# Mutating a minibinder against arabinose 5-phosphate isomerase

The target was arabinose 5-phosphate isomerase from Pseudomonadota, and the sequence used may represent a single domain of the enzyme. The site lay across helices and their adjoining loops, where exposed hydrophobic side chains sat among charged and polar ones.

Target sequence: MSHPGGALGRKLLLKLNDIMHSGDALPKVAPQALIRDALLEISQKGLGMTAIVDEQDTLLGIFTDGDLRRILDKRIDIHSTVIADVMTRQPTVAQPNLLAVEGLNLMQAKRINGLMLVENNKLVGALNMHDLLKAGVM

Starting binder, 85 residues: MTFEEFKEKFAAIVKEFEASGNMEEALKKARELVREAKKDPEVFWDGMYHVAHRLMFRIEGGSLTKEVIDLLLDFLQIFKEEANQ

This is the structural model for those sequences.
């Protein structure tokens, strides 16, 4: 007879807020930031993406490797173009109290490698598929 | 050149820069590499994306230094300049 607190049971009970990056580890830039500044933030935080937020931490958009490929194909000037002009405006979001396995299912269903976590209309965290792997969810 | 050859030469430029700190020499080699890649449009665009991808993801070995990030941003600018010629 196994208890639900075993290794498998713990993975099924993990929530996204147990895994997510937050605070200083959370990649975010203002909408008036240049693309180059967004790329610096992405590189420094290491998630392969950044959120774009207003002064109240309202999530306005995201910028990912797919967006970067698109803007490079269009030869957009990364030194003079603001990130708000090229960002994805309707990112997939989840609540931080969602179970991690449910977050994985959402990412797989949407075919996305990163997830922004929003609570009370404010960005509170982010994670990617690698974070779920390291936590043992997949 | 092949995309694999591009990747090898790119890695060598970064490794050499990490050892020397010589931005001017690294950018000279970067421009030579981009011009060689330009002879094959598939290598040129795959190469540009490869450089950009290095900025976006921690690829084996952890975080990039600010100096390396600056090099890679200038590398992307060289791609843009060469694409416009």
């Amino acid at each position: 007879m196994s208890h639900p607190g075993g290794a498998l049971g713990r993975k099924l009970l993990l929530k996204l807020n147990d895994i997510m990056h937050s605070g200083d580890a959370l990649p975010k830039v203002a909408p008036q930031a240049l693309i180059r500044d967004a790329l610096l933030e992405i590189s420094q935080k290491g998630l392969g993406m950044t959120a774009i937020v207003d002064e109240q931490d309202t999530l306005l958009g995201i910028f990912t490797d797919g967006d970067l490929r698109r803007i490079l194909d269009k030869r957009i000037d990364i030194h003079s173009t603001v990130i708000a002009d090229v960002m994805t405006r309707q990112p997939t979001v989840a609540q931080p109290n969602l179970l991690a396995v449910e977050g994985l299912n959402l990412m797989q269903a949407k075919r996305i490698n990163g997830l922004m976590l929003v609570e009370n209309n404010k960005l509170v965290g982010a994670l990617n598929m690698h974070d779920l792997l390291k936590a043992g969810v997949m | 050149m092949t995309f694999e050859e591009f990747k090898e030469k790119f890695a060598a430029i970064v490794k050499e820069f990490e050892a020397s700190g010589n931005m001017e020499e690294a950018l000279k080699k970067a421009r030579e590499l981009v011009r060689e890649a330009k002879k094959d449009p598939e290598v040129f665009w795959d190469g540009m994306y490869h450089v950009a991808h290095r900025l976006m993801f921690r690829i084996e070995g952890g975080s990039l230094t600010k100096e390396v990030i600056d090099l890679l941003l200038d590398f992307l600018q060289i791609f843009k300049e060469e694409a416009n010629q």

All structures here were computed, and every binding outcome was a prediction drawn from those models, not a measurement.

The binder initially used helix 3 and the following loop to cover the target from Ile42 to Gly48 and from Thr64 to Arg75. Its helix 4 reached target Leu39, Leu40, Ser43 and the loop from Arg75 to His79. Each design introduced mutations into the running best, beginning with this binder.

## 1. L73Q + Q77R

In binder helix 4, Leu73 had rested against target Leu39, and Gln77 had hydrogen-bonded to target His79. Mutating both caused a large predicted loss, and the binder could not be placed reliably. A polar amide probably suited Leu39 poorly, although the arginine may also have contributed.

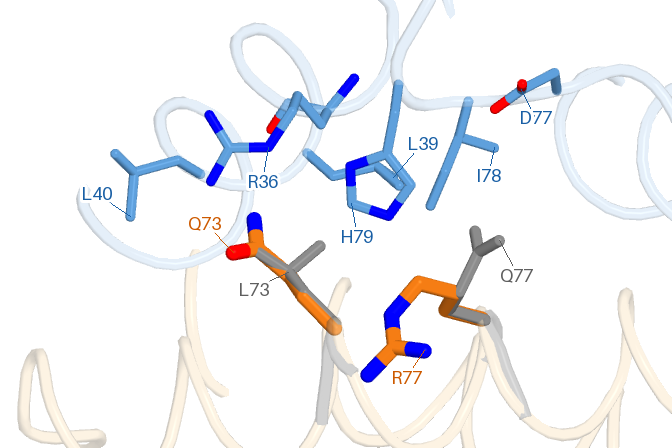
L73Q + Q77R overlaid on the earlier pose, with old side chains in gray, new ones in orange, and target residues including Leu39 and His79 in blue. Only one of the repeated predictions is pictured each time, with dashes for its possible hydrogen bonds; the text follows the consensus of the predictions, so the two can differ.

## 2. M56S + A83N

Binder Met56, in helix 3, had nestled among target Ile42, Gly48, Thr64, Asp65 and Leu68. In helix 4, binder Ala83 had touched target Arg75 and hydrogen-bonded to it through its own backbone. Predicted binding was reduced, and no dependable complex emerged. Serine was plausibly too small and polar to fill the methionine's place, but neither mutation was tested alone.

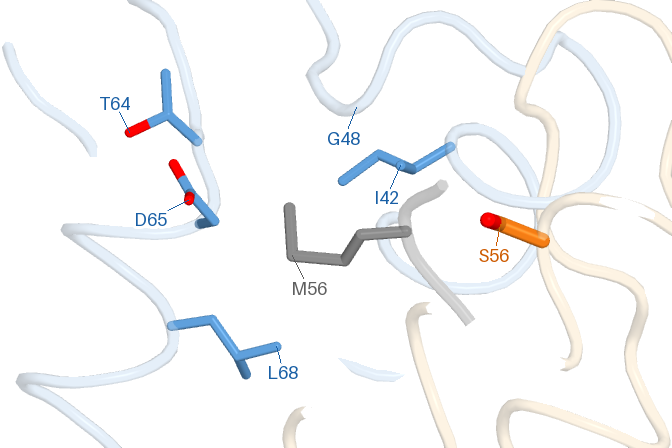
M56S superimposed on the earlier pose among target Ile42, Gly48, Thr64, Asp65 and Leu68.

## 3. Q77E

This mutation put a similarly shaped acid in place of binder Gln77, which had leaned on and hydrogen-bonded to target His79. Predicted binding was essentially unchanged, so the starting design remained the running best.

The glutamate kept the hydrogen bond, perhaps explaining the tolerance. As the pose shifted, binder Tyr49 reached target Leu72, while binder Ile69 left target Ser43.

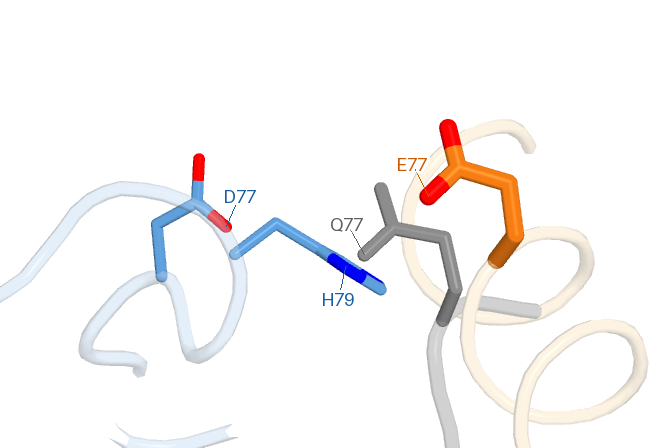
Q77E beside target Asp77 and His79.

## 4. L73Y + Q77R

Binder Leu73, next to target Leu39, became tyrosine, while binder Gln77, the partner of target His79, became arginine. The pair was predicted to weaken binding and left the binder's position uncertain. The ring may have been too bulky, or the arginine, shared with design 1, may have hurt both designs.

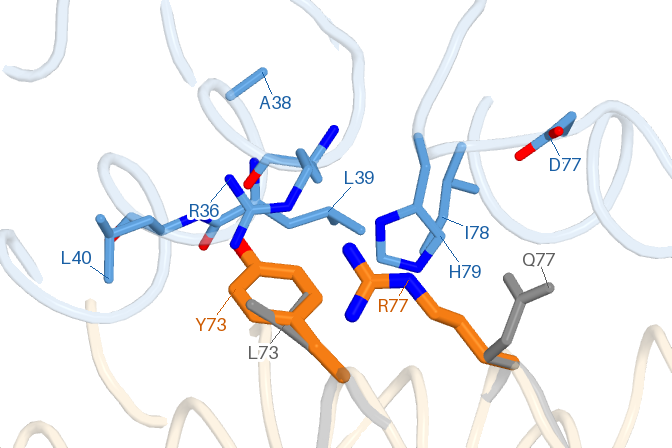
L73Y + Q77R laid over the earlier pose near target Arg36, Leu39, Leu40 and His79.

## 5. L55Y

Binder Leu55, in helix 3, had made a backbone hydrogen bond to target Ser43. Tyrosine here brought a predicted loss, with no trustworthy pose. Since tyrosine offers the same backbone groups, the likely difficulty was fitting its larger side chain so close to the target helix.

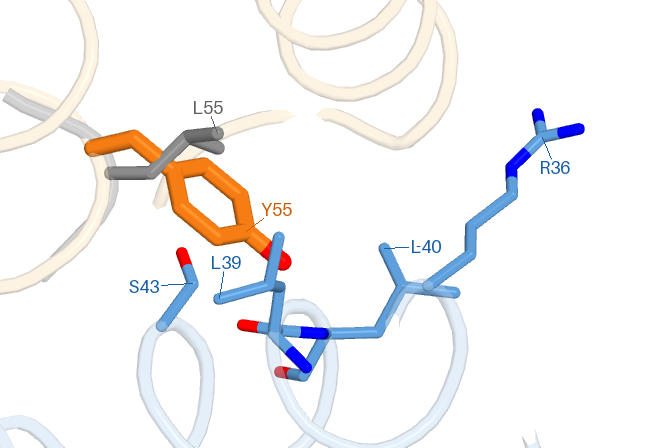
L55Y with target Arg36, Leu39, Leu40 and Ser43.

## 6. R58A + L73I

Binder Arg58, in the loop after helix 3, had touched target Gly46, and binder Leu73 had touched target Leu39. With alanine and isoleucine in their places, predicted binding was reduced. The model gave no reliable contacts to explain this. Alanine may have left the loop less well supported, but the effects of the two mutations could not be separated.

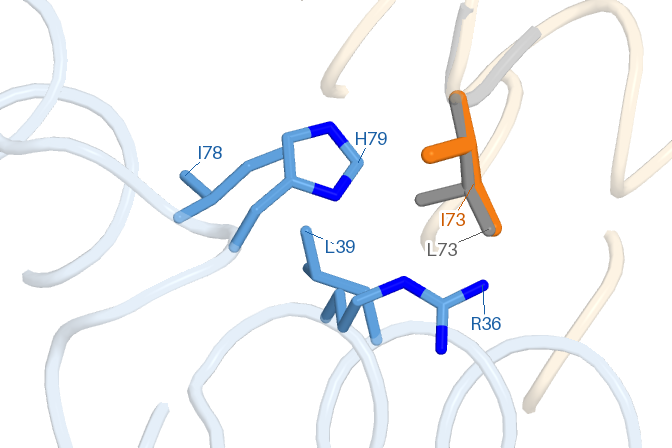
L73I overlaid on the earlier pose beside target Arg36, Leu39, Ile78 and His79.

## 7. Y49Q + R58Y

In helix 3, binder Tyr49 had hydrogen-bonded to target Asp65 and lain against target Arg69, while binder Arg58 had met target Gly46. This design was predicted to weaken binding, and its docking was unresolved. Glutamine lacks a flat ring to lay against arginine, and the new tyrosine may have fitted the loop poorly. Either could account for the loss.

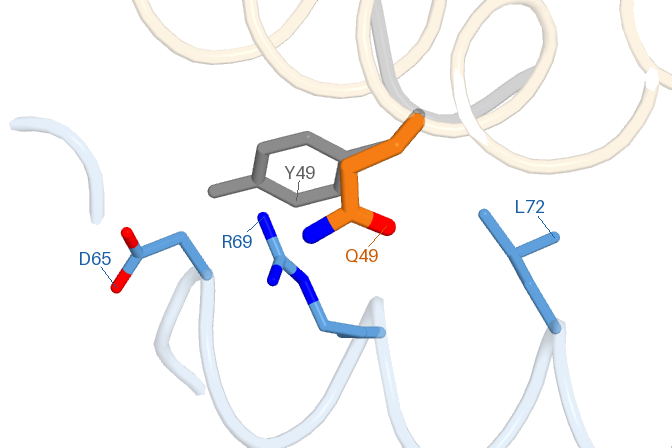
Y49Q superimposed on the earlier pose near target Asp65, Arg69 and Leu72.

## 8. I59N

Binder Ile59 sat in the loop between helices 3 and 4, without any persistent target contact. Asparagine there produced a large predicted gain, and this design became the running best.

The new residue made no lasting contact either, but the pose shifted. Binder Asp46 formed a salt bridge with target Arg69, and binder Trp45 and Tyr49 reached target Leu72 and Leu68, respectively. Packing was lost between binder Met56 and target Gly48, and between binder Ile69 and target Ser43. The benefit was presumably indirect: asparagine adopts turn conformations that isoleucine resists, which may have let the helices settle differently.

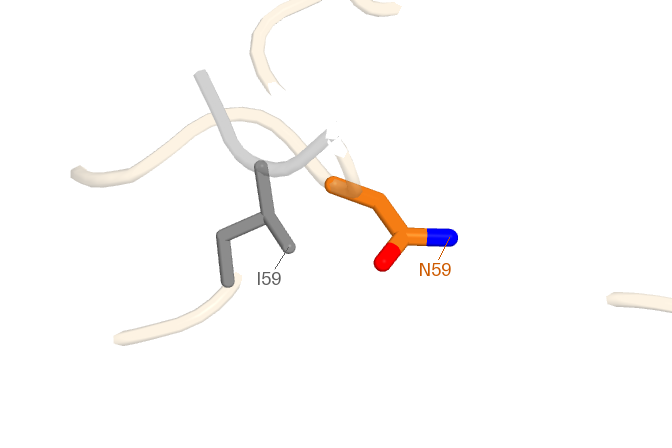
I59N in the binder loop, with no target residue near enough to be drawn.

## 9. W45R + R58P

In the running best, Trp45 of binder helix 3 had touched target Leu72 and Arg75. Binder Arg58 had contacted target Gly46 and hydrogen-bonded to the target backbone at Ser43 and Gln44. Predicted binding was greatly improved, and both mutations were carried forward with I59N.

Binder Pro58 lay against target Ser43, whereas binder Arg45 found no steady partner. In the shifted pose, binder Tyr49 left target Asp65 and Leu68 to hydrogen-bond with target Asp73, and binder Lys66 reached target Leu40. The salt bridge from binder Asp46 disappeared. Proline may have stiffened the loop in a favorable shape, though removing the bulky tryptophan could equally have allowed the rearrangement.

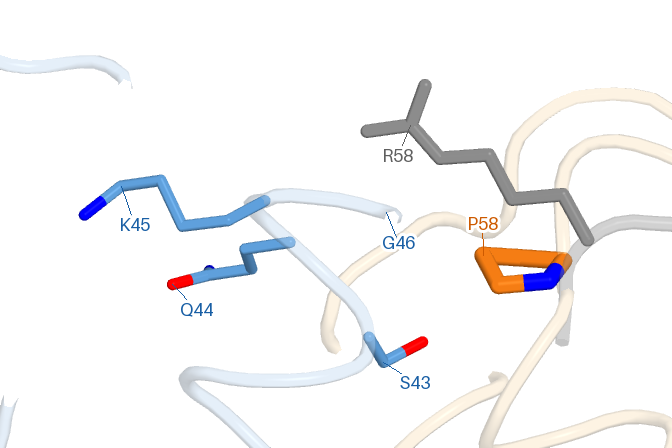
R58P beside the target segment from Ser43 to Gly46.

## 10. L73K

Binder Leu73 by now contacted target Arg36 as well as Leu39. Lysine at this position was predicted to weaken binding sharply, and no convincing complex formed. A positive charge was probably costly between a hydrophobic leucine and a like-charged arginine. This single mutation showed that the position mattered in its own right.

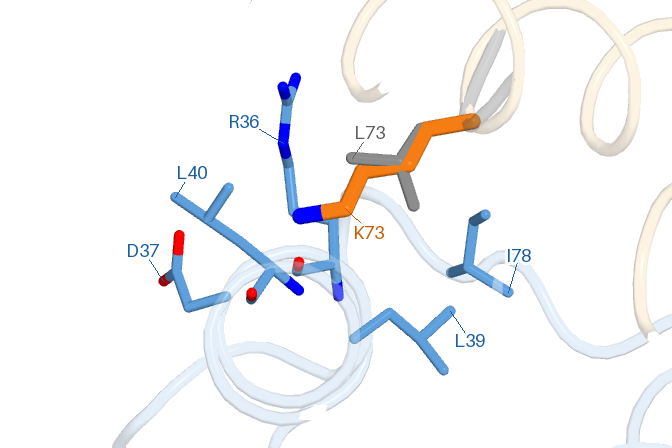
L73K laid over the earlier pose near target Arg36, Leu39, Leu40 and Ile78.

## 11. L76F + Q77N

In helix 4, binder Leu76 had touched target Leu72, while binder Gln77 had hydrogen-bonded to target Asp77 and rested on target His79. The result was a predicted loss.

The phenylalanine additionally reached target Leu39 and Ile78, and the asparagine bonded to the backbone of target Ile78. Elsewhere, binder Tyr49 lost target Asp73, and binder Lys80 traded contact with target Arg75 for a bond to the backbone of target Lys74. The local additions may have come at the expense of the wider fit.

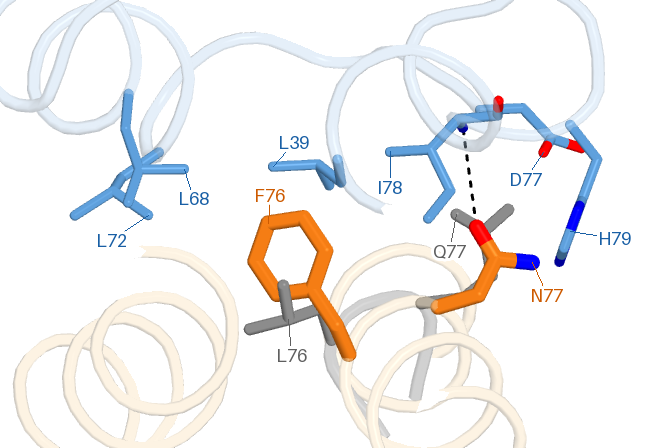
L76F + Q77N among target Leu39, Leu72, Asp77, Ile78 and His79.

## 12. Y49F

This mutation removed the hydroxyl from binder Tyr49, which had lain against target Arg69 and Asp73 and hydrogen-bonded to the latter. Predicted binding stayed about level, and the mutation was not kept.

The ring retained both neighbors and added target Leu72, while binder Arg45 formed a salt bridge with target Asp73. The hydroxyl thus seemed dispensable, possibly because the new contacts compensated for it.

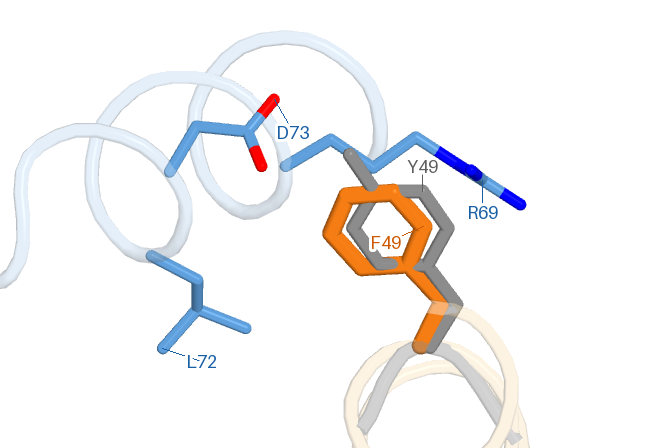
Y49F against target Arg69, Leu72 and Asp73.

## 13. L55N + K80N

Binder Leu55 had contacted target Leu39 alongside its backbone bond to target Ser43. Binder Lys80, in helix 4, had stretched along target Arg75, Ile76 and Asp77. Placing asparagine at both positions reduced predicted binding.

Binder Asn55 kept the backbone bond but lost target Leu39. Binder Asn80 touched target Arg75 and bonded to the backbone of target Ile76, while binder Ala83 and Asn84 lost their hydrogen bonds to that arginine. Either poorer hydrophobic coverage or a loosened helix end could have been responsible.

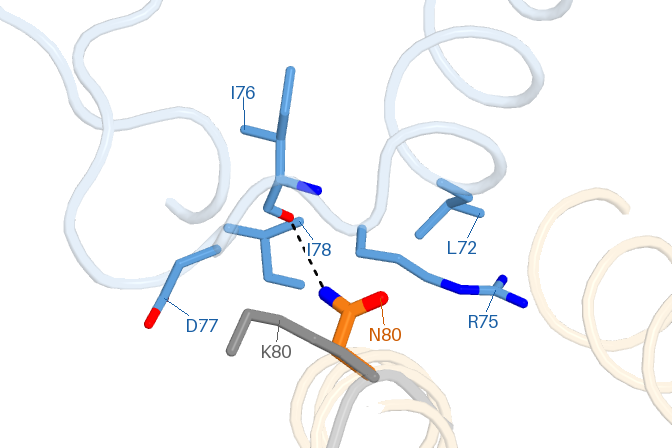
K80N near target Leu72 and the target loop from Arg75 to Ile78.

## 14. I69M

Binder Ile69, in helix 4, had sat against target Leu40 and Ser43. Methionine made little difference to predicted binding, and the running best stood. The longer side chain kept those contacts and reached target Gln44, while binder Asn84 lost its hydrogen bond to target Arg75. Either nonpolar residue apparently covered this patch adequately.

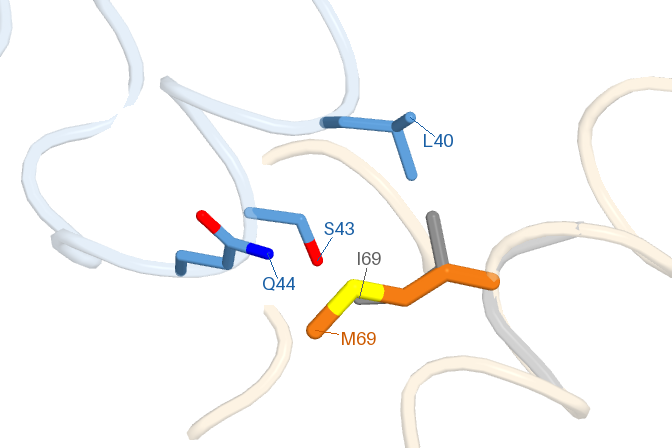
I69M beside target Leu40, Ser43 and Gln44.

## 15. L73I + K80V

Binder Leu73 had touched target Arg36 and Leu39, and binder Lys80 had followed the target loop from Arg75 to Asp77. Together, these mutations gave a predicted gain and entered the running best.

The isoleucine added target Leu40, while the valine retained only target Arg75. Binder Gln77 and Asn84 bonded to the target backbone at Ile78 and Arg75, respectively, although binder Asp70 lost its salt bridge to target Arg36. Broader hydrophobic contact and a closer fit to the loop may both have helped. L73I had also appeared in the predicted loss of design 6, so it could not be credited alone.

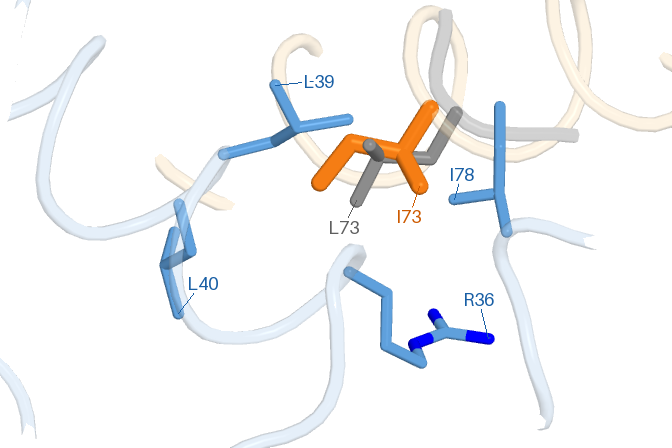
L73I among target Arg36, Leu39, Leu40 and Ile78.

## 16. I69H + D74Y

In helix 4, binder Ile69 had covered target Leu40 and Ser43, while binder Asp74 had formed a salt bridge with target Arg36 and a hydrogen bond with target His79. Predicted binding was reduced, and neither mutation was retained.

The histidine kept the same neighbors, but the tyrosine merely rested against target His79. Losing the aspartate's polar interactions was a plausible cause, though histidine's greater polarity may also have mattered.

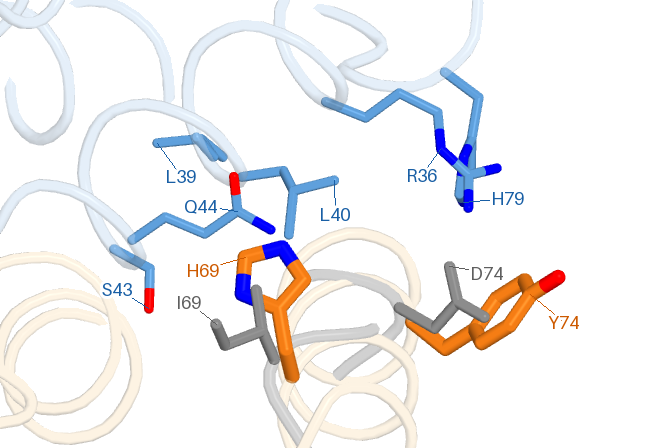
I69H + D74Y near target Arg36, Leu40, Ser43 and His79.

## The best design and what the target favors

Design 15 was the best overall. It carried W45R + R58P + I59N + L73I + K80V, with a confidently modeled interface and a large predicted gain over the start.

Final sequence: MTFEEFKEKFAAIVKEFEASGNMEEALKKARELVREAKKDPEVFRDGMYHVAHRLMFPNEGGSLTKEVIDLLIDFLQIFVEEANQ

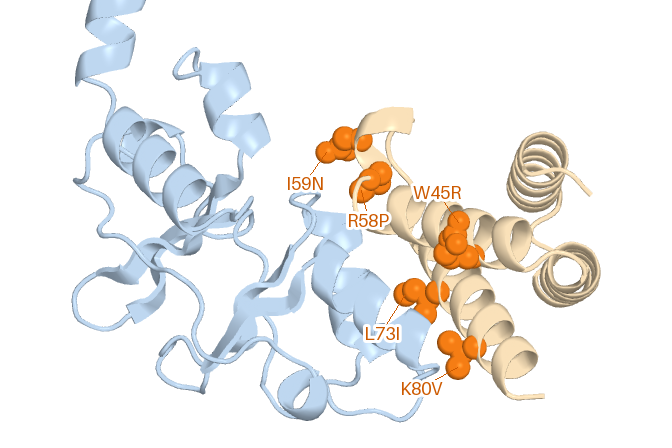
The final complex, with the target in pale blue, the binder in pale orange and side chains that differ from the start as orange spheres.

The predictions favored a hydrophobic center of moderately sized side chains. Binder Met48, Ala52, Met56 and Leu76 covered target Ile42, Leu68 and Leu72, while binder Leu55, Ile69 and Ile73 covered target Leu39 and Leu40. Leucine or isoleucine suited binder position 73, isoleucine or methionine suited 69, and tyrosine or phenylalanine suited 49.

At the rim, the favored design had an acid at binder position 74 facing target Arg36, a hydrogen-bonding residue at 77, where glutamine and glutamate were comparable, and a compact valine at 80. The binder loop mattered even without direct contact: Asn59 gave the only predicted gain traceable to one mutation, and Pro58 belonged to a strongly favorable pair.

The predictions argued most directly against lysine at binder position 73 and tyrosine at 55. Paired mutations also cautioned against small polar residues at 55 and 56, extra bulk at 73 and 76, arginine at 77, and removing the acid at 74.